The site on the target, a type I restriction modification DNA specificity domain-containing protein from the Terrabacteria group, posed a problem of mixed chemistry. A long helix displayed a strip of aliphatic side chains, with acidic residues along its edge and a tryptophan nearby. A binder had to cover the greasy surface while leaving the neighbouring carboxylates either hydrated or paired.

Target sequence: MSVEGWKTITIEECCDILDSKRVPINSEEREQRMGSIPYYGANGIQGYIDDYIFDEDLILIAEDGGYFNEFATRPIAYRVSGKSWVNNHAHVLKAKTGYSQEAVFYSLEHKDIQPFIVGGTRAKLNQSELRSITLNLPVSLQEQTQIATILSTIDRAIEQTEALMGLRRFRSAKKAQTITGQRVNLDL

Starting minibinder, 65 residues: MINEEEFLEEIVPIFLEEYIKAKEEGFEIREEVFEELQEKYKKKNPSYPVLIEYLYRRIKGRKLR

Predicted structure:
């Protein structure tokens, strides 16, 4: 959708790609190096390890094995903060100066990028295709930041609503248990 | 350019009510609600249709989880 005050921009134009820093570690070595630092693969955390490659905010997106056809309901990109280790199955993005990393993330998170995907059974997003993916962002960094703040506020509102729904269900289940005289285990 | 208070006070509660209904009653989140809001607010602020789409995707994805 073309929107006044917004622009179409490529990932190459708005992000640094840090793929050269990725290090794969086989499962045997990971078992010997267990720790508290998240180890990321194609679709999120695969485990925890005793060391890190990155200590910064990043955006990850699968290189192979991503669920890009589920973009409408499943995030295709992931945020990382702090210390992390990333293998060779996820691309590593960092917004360039002049762009909001959170705004870049939100514009990518549910984007249909299937036109950029190769391979049949196992989806593959090559780095050259990644660079050409287009995003819609506000022209001004100030508005990018404002949108990011609004969306993070909404995330908190949704979390609070979900917590309230949990409390209501717990209280209703306990009330029903008392009325019927049967006990229900509400642990968890 | 964006009126945060207006968006949070007028638009977000509609989606949260749909989310609660969908979760508690097992209904799908209604796409018509999203489309109606986009039409209603597109002349008011050109960024609102984009924000409304992002909100729809977020609550739909969370309902399925």
């Amino acid at each position: 959708m073309s929107v006044e005050g917004w622009k179409t921009i490529t990932i190459e134009e708005c992000c640094d790609i840090l793929d050269s820093k990725r290090v794969p570690i086989n499962s045997e070595e990971r078992e010997q190096r267990m720790g508290s630092i998240p180890y990321y693969g194609a679709n999120g955390i695969q485990g925890y390890i005793d060391d890190y490659i990155f200590d910064e905010d990043l955006i990850l997106i699968a290189e192979d094995g991503g669920y890009f056809n589920e973009f409408a309901t499943r995030p295709i990109a992931y945020r990382v903060s702090g210390k992390s280790w990333v293998n060779n199955h996820a691309h590593v993005l960092k917004a360039k100066t002049g762009y909001s990393q959170e705004a870049v993330f939100y514009s990518l998170e549910h984007k249909d990028i299937q036109p950029f995907i190769v391979g049949g059974t196992r989806a593959k997003l090559n780095q050259s295709e990644l660079r050409s993916i287009t995003l819609n962002l506000p022209v001004s960094l100030q508005e990018q930041t404002q949108i990011a703040t609004i969306l993070s506020t909404i995330d908190r509102a949704i979390e609070q609503t979900e917590a309230l729904m949990g409390l209501r269900r717990f209280r209703s289940a306990k009330k029903a248990q008392t009325i019927t005289g049967q006990r229900v285990n509400l642990d968890l | 350019m964006i009126n945060e208070e207006e968006f949070l006070e007028e638009i977000v509660p509609i989606f949260l009510e749909e989310y609660i209904k969908a979760k508690e009653e097992g209904f799908e989140i209604r796409e018509e609600v999203f489309e109606e809001l986009q039409e209603k607010y597109k002349k008011k602020n050109p960024s609102y249709p984009v924000l409304i789409e992002y909100l729809y995707r977020r609550i739909k994805g969370r309902k399925l989880r």

Every structure and binding outcome here was predicted by computation, and none was measured in an assay. The binder met the target mainly through helices 1 and 3. Each mutant was built on the best design so far, called the parent.

## Mutant 1: L51R, R65V

After L51R and R65V, the predicted interface was far less stable. In the parent, binder L51 on helix 3 lay against target I147 and L151, while the terminal R65 only grazed target P75. The mutant could not be placed reliably, so its contacts were unknown. Forcing a charge between two aliphatic side chains seemed the likelier cause, although the substitutions were not separated. The parent was kept.

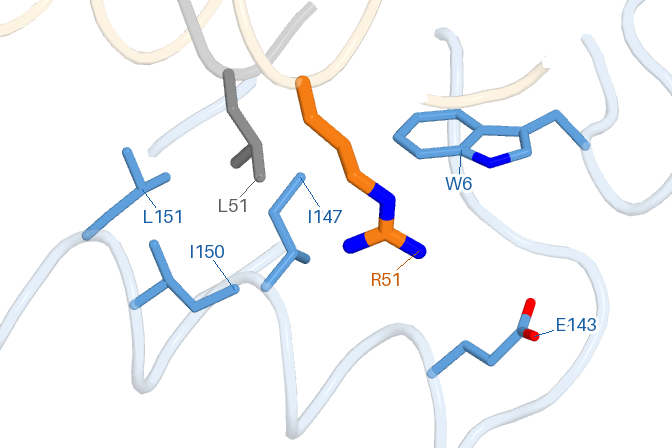
L51R near target W6, I147, I150 and L151, with the old side chain gray, the new one orange and target residues blue. Dashes in these pictures mark polar contacts in a single prediction; only those that persist from model to model count as bonds in the text.

## Mutant 2: E4Y, E24R

For E4Y with E24R, the computed verdict was neutral for binding. Early in helix 1, the tyrosine kept the glutamate's contact with target I150 and added T149. At the other end, binder E24 had touched target M165 and formed a salt bridge with R168, whereas R24 only brought two positive charges together. Gains and losses may have cancelled. Neither substitution was retained.

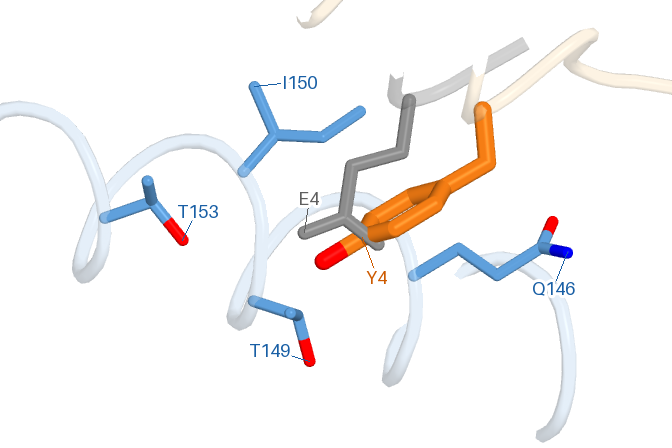
E4Y beside target Q146, T149, I150 and T153.

## Mutant 3: I20V

Next came I20V, which left predicted binding about the same. Shortening this helix 1 side chain moved its contact from target T161 to M165, apparently an even trade of small packing surfaces. I20 stayed.

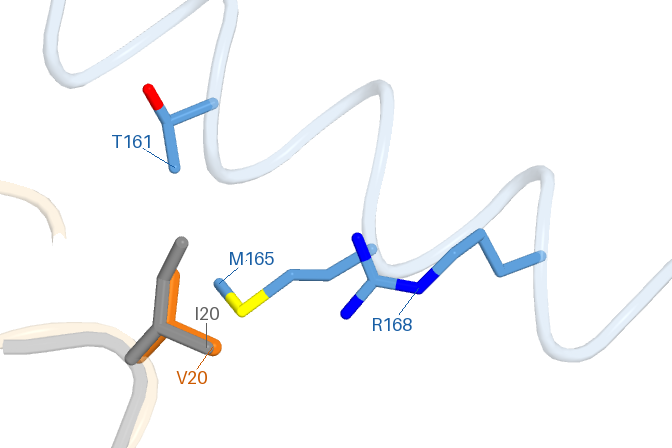
I20V with target T161, M165 and R168.

## Mutant 4: V50A, R57H

With V50A and R57H on helix 3, engagement with the target was expected to be preserved. Alanine still reached target W6, as valine had. Histidine kept the arginine's contact with target H110 but lost A72. Both smaller residues held on to an aromatic partner, which may explain the tolerance. The parent stood.

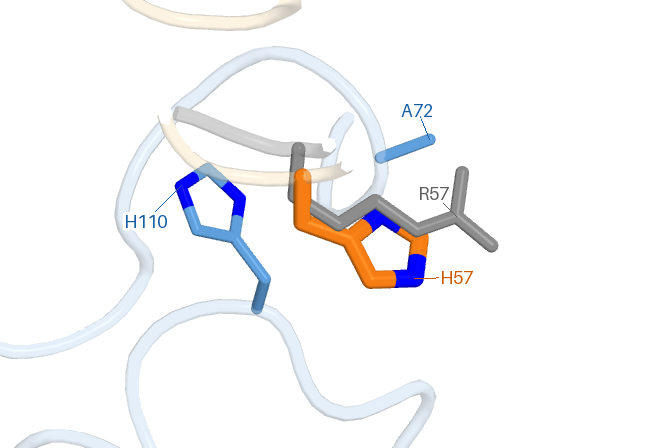
R57H beside target A72 and H110.

## Mutant 5: Y19L

Y19L was classed as affinity-neutral in the prediction. On helix 1, binder Y19 had leaned on target E162 and hydrogen-bonded to it, while leucine only brushed I158 and E162. Binder K23 gained a salt bridge to E162, possibly making up the difference. The substitution was dropped.

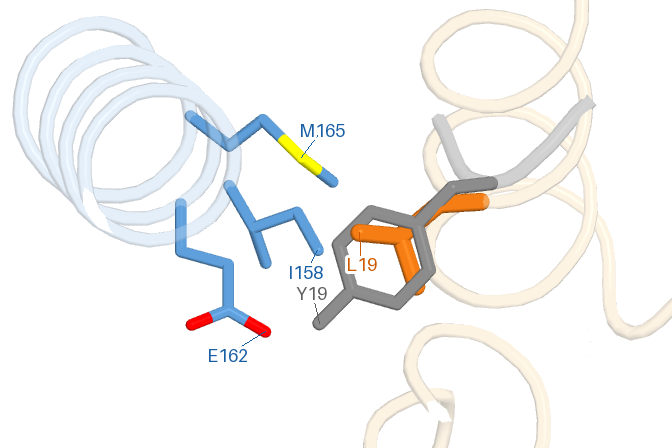
Y19L near target I158, E162 and M165.

## Mutant 6: I2V, L55A

The modelled interface after I2V and L55A was plausibly more stable. In the binder's N-terminal loop, V2 kept the backbone hydrogen bond to target Q146 and the contact with I150, but let go of I147. On helix 3, L55 had rested on target I154, which alanine scarcely reached.

Meanwhile binder Y54 left target Y106 for W6 and hydrogen-bonded to the backbone of N136. Smaller side chains may have let the binder settle differently, but neither substitution could be credited alone. This mutant became the parent.

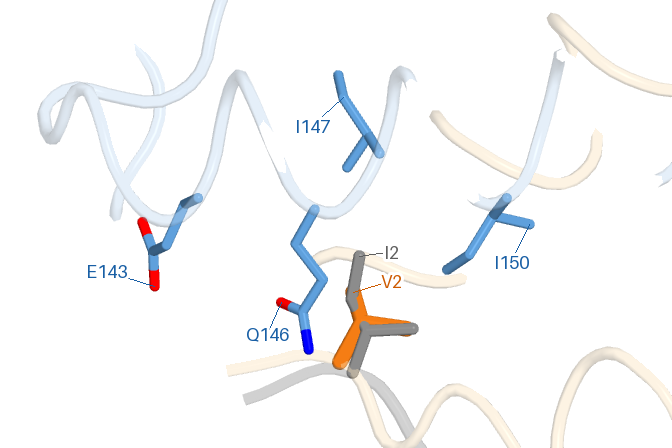
I2V among target E143, Q146, I147 and I150.

## Mutant 7: Y19A

The computed verdict on Y19A was neutral for binding. Alanine gave up the tyrosine's packing against target I158 and E162, along with its hydrogen bond. Binder L64 moved from target T73 to E162 and M165, perhaps covering some of the vacated surface. The parent was unchanged.

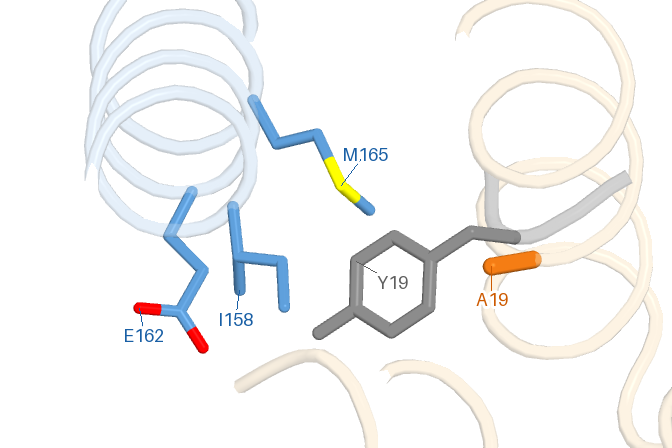
Y19A with target I158, E162 and M165.

## Mutant 8: M1F

M1F made no real difference to predicted binding. At the binder's N terminus, both side chains lay against target Q142 and E143, polar partners that probably offered a ring little extra. M1 was kept.

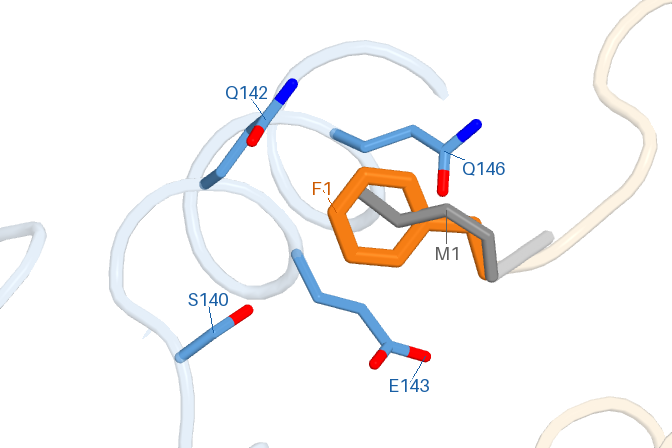
M1F near target S140, Q142, E143 and Q146.

## Mutant 9: A55L, G61I

When the binder took on A55L and G61I, its modelled engagement was preserved. Restoring leucine recovered the packing on target I154, and isoleucine at the end of helix 3 reached target A72 and H110, which glycine had only skimmed. However, binder Y54 lost its contact with target S107 and its hydrogen bond to N136, which may have offset the added packing. Neither substitution went forward.

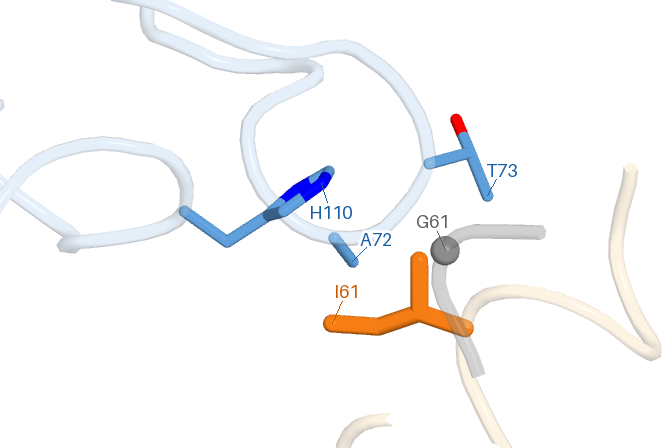
G61I beside target A72, T73 and H110.

## Mutant 10: E4A, P13F

The pair E4A and P13F was predicted to be affinity-reducing. Alanine lost the glutamate's contact with target I150, and binder F7 slipped off I150 too. Position 13, also on helix 1, made no lasting target contact as either proline or phenylalanine. Uncovering I150 was a reasonable explanation, but replacing the proline could also have reshaped the helix. The parent was retained.

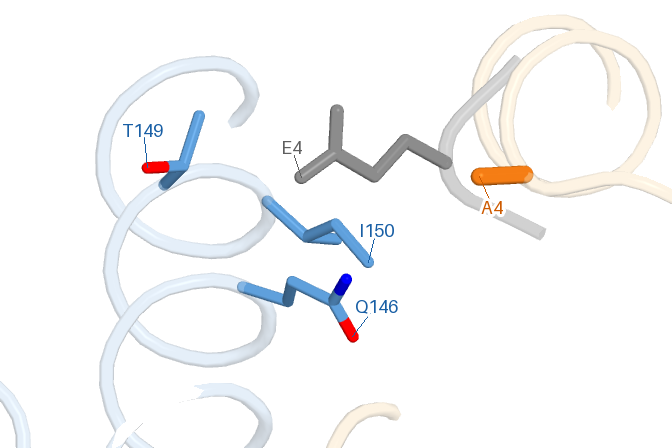
E4A near target Q146, T149 and I150.

## Mutant 11: Y19F

After Y19F, the predicted interface was more stable. Phenylalanine lost the hydrogen bond to target E162, but still packed against I158 and E162 and added T161. Binder K23 formed a salt bridge with E162, while Y54 and R58 gained packing on target I147 and I154, respectively.

Since leucine and alanine had merely matched tyrosine, removing the hydroxyl was evidently not enough. The benefit plausibly came from keeping the ring's broad surface without the cost of partly desolvating a hydroxyl. Y19F was carried forward.

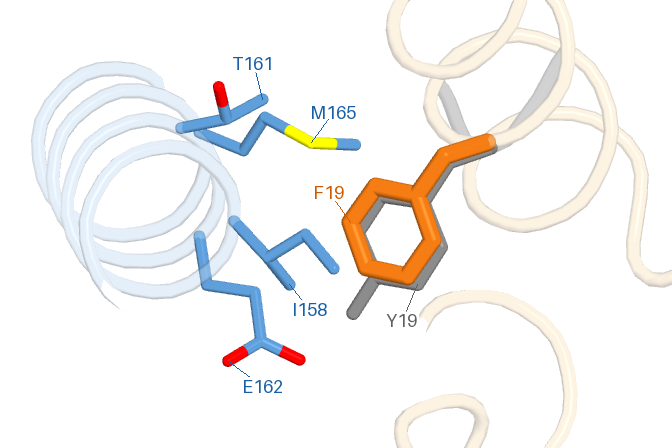
Y19F among target I158, T161, E162 and M165.

## Mutant 12: L16M, V50I

For L16M with V50I, the computed verdict was stabilizing for binding. On helix 1, methionine touched target A157 and I158, as leucine had. On helix 3, isoleucine inherited the valine's partners, target V3 and W6. These unchanged contacts did not explain the gain or show which substitution supplied it. Both entered the parent.

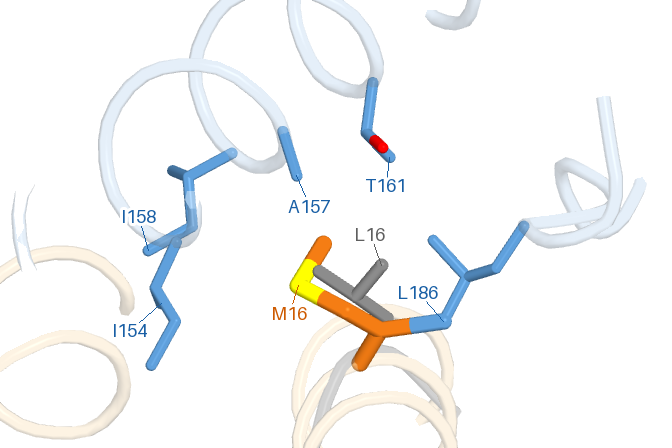
L16M with target I154, A157, I158 and T161.

## Mutant 13: K21Q, R62L

Together, K21Q and R62L hurt predicted binding. Position 21 on helix 1 had no persistent target contact before or after. In the binder's C-terminal loop, leucine kept the arginine's packing on target I158 but could not replace its salt bridge to E162, and binder R58 also lost contact with target I154. The missing charge pair was the likelier cause, though K21Q was not ruled out. Both were discarded.

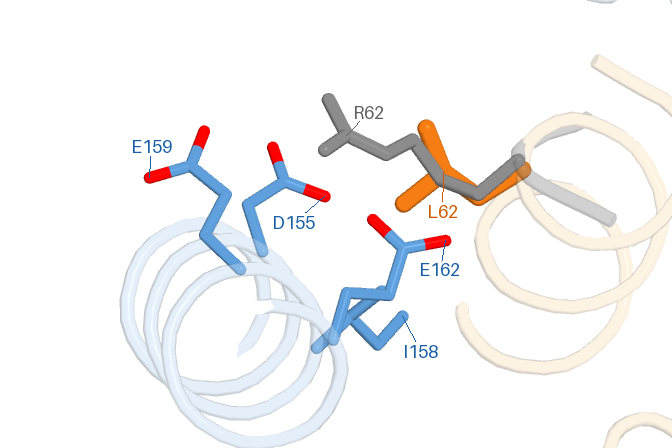
R62L near target D155, I158, E159 and E162.

## Mutant 14: E25Q, R65A

With E25Q and R65A, the binder was expected to engage the target about as before. Neither residue at helix 1 position 25 held a target contact. Binder R65 had lain on target P75 and hydrogen-bonded to H110, and alanine did neither. Contacts made by a mobile chain end may have been worth little. The parent stayed.

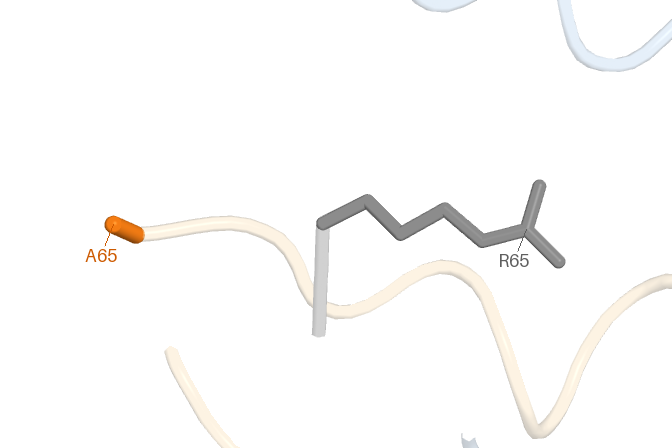
R65A, with the old binder laid onto the new pose and no target residue close enough to draw.

## Mutant 15: R65E

R65E was classed as neutral for predicted affinity. Glutamate also abandoned target P75 and H110, and was not adopted. Tolerance of even a charge reversal suggested that the binder's last side chain was dispensable, and pointed further to L51R as the trouble in the first mutant.

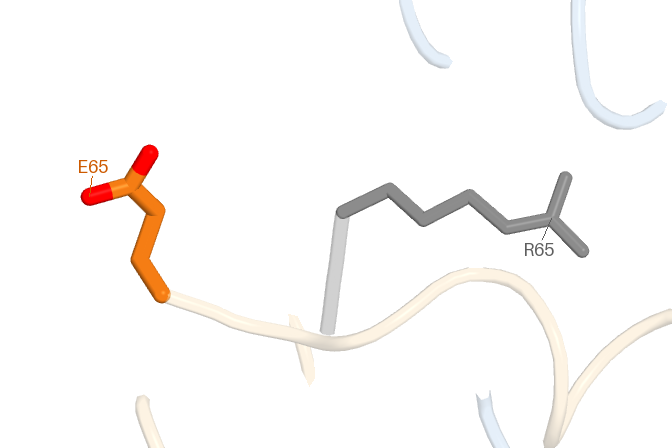
R65E, with the old binder overlaid on the new pose and no target residue within drawing range.

## Mutant 16: I59F

The modelled interface after I59F was more stable. On helix 3, isoleucine had hardly reached target I158, whereas phenylalanine packed against both I154 and I158. The larger ring probably filled space above the hydrophobic strip. Elsewhere, binder V2 regained its backbone hydrogen bond to target Q146, and binder M16 took over target T161 from F19. I59F was kept.

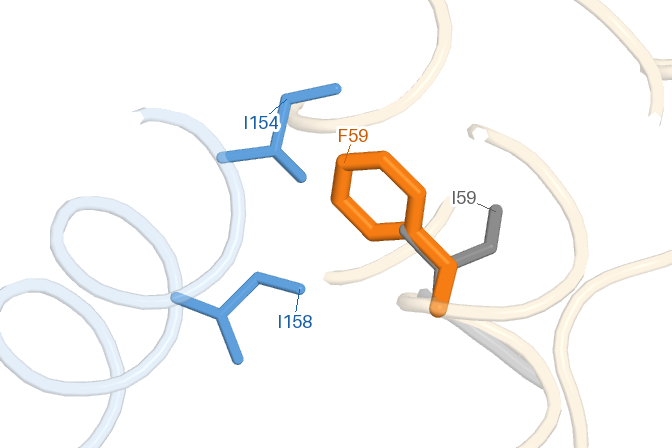
I59F beside target I154 and I158.

## The final design

Mutant 16 was the best design overall, with far better predicted binding than the start. It carried I2V, L16M, Y19F, V50I, L55A and I59F.

Final sequence: MVNEEEFLEEIVPIFMEEFIKAKEEGFEIREEVFEELQEKYKKKNPSYPILIEYAYRRFKGRKLR

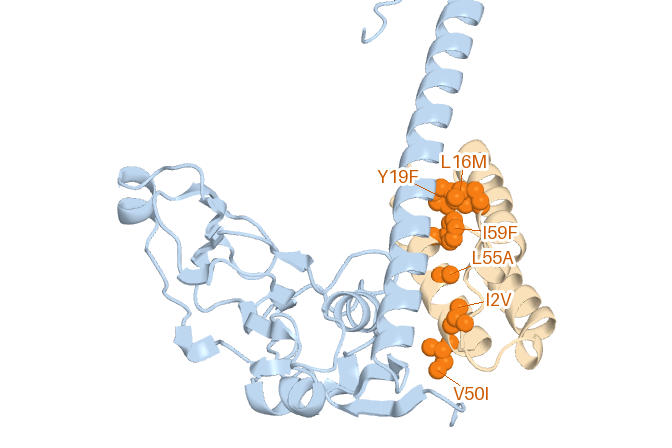
The whole final complex, with the target pale blue, the binder pale orange and side chains that differ from the start as orange spheres.

## What the target wanted

The predictions favored hydrophobic cover along the target helix: binder L51 on I147 and L151, F7 alongside E4 on I150, and V12, M16, F19 and F59 across I154, A157 and I158. Phenylalanines at 19 and 59 were the only gains traced to single substitutions, while V2 with A55 and M16 with I50 were favored as pairs. Binder I50 and Y54 covered target W6, with Y54 also hydrogen-bonding to the backbone of N136.

At the acidic edge, the favored design placed positive side chains, with binder R58 pairing with target E109 and D155, and K23 and R62 with E162. Binder positions 1, 20 and 65 tolerated the single substitutions tried. On the evidence of double mutants, the predictions argued most strongly against a charge at 51, and also against removing the R62 salt bridge or combining alanine at 4 with phenylalanine at 13.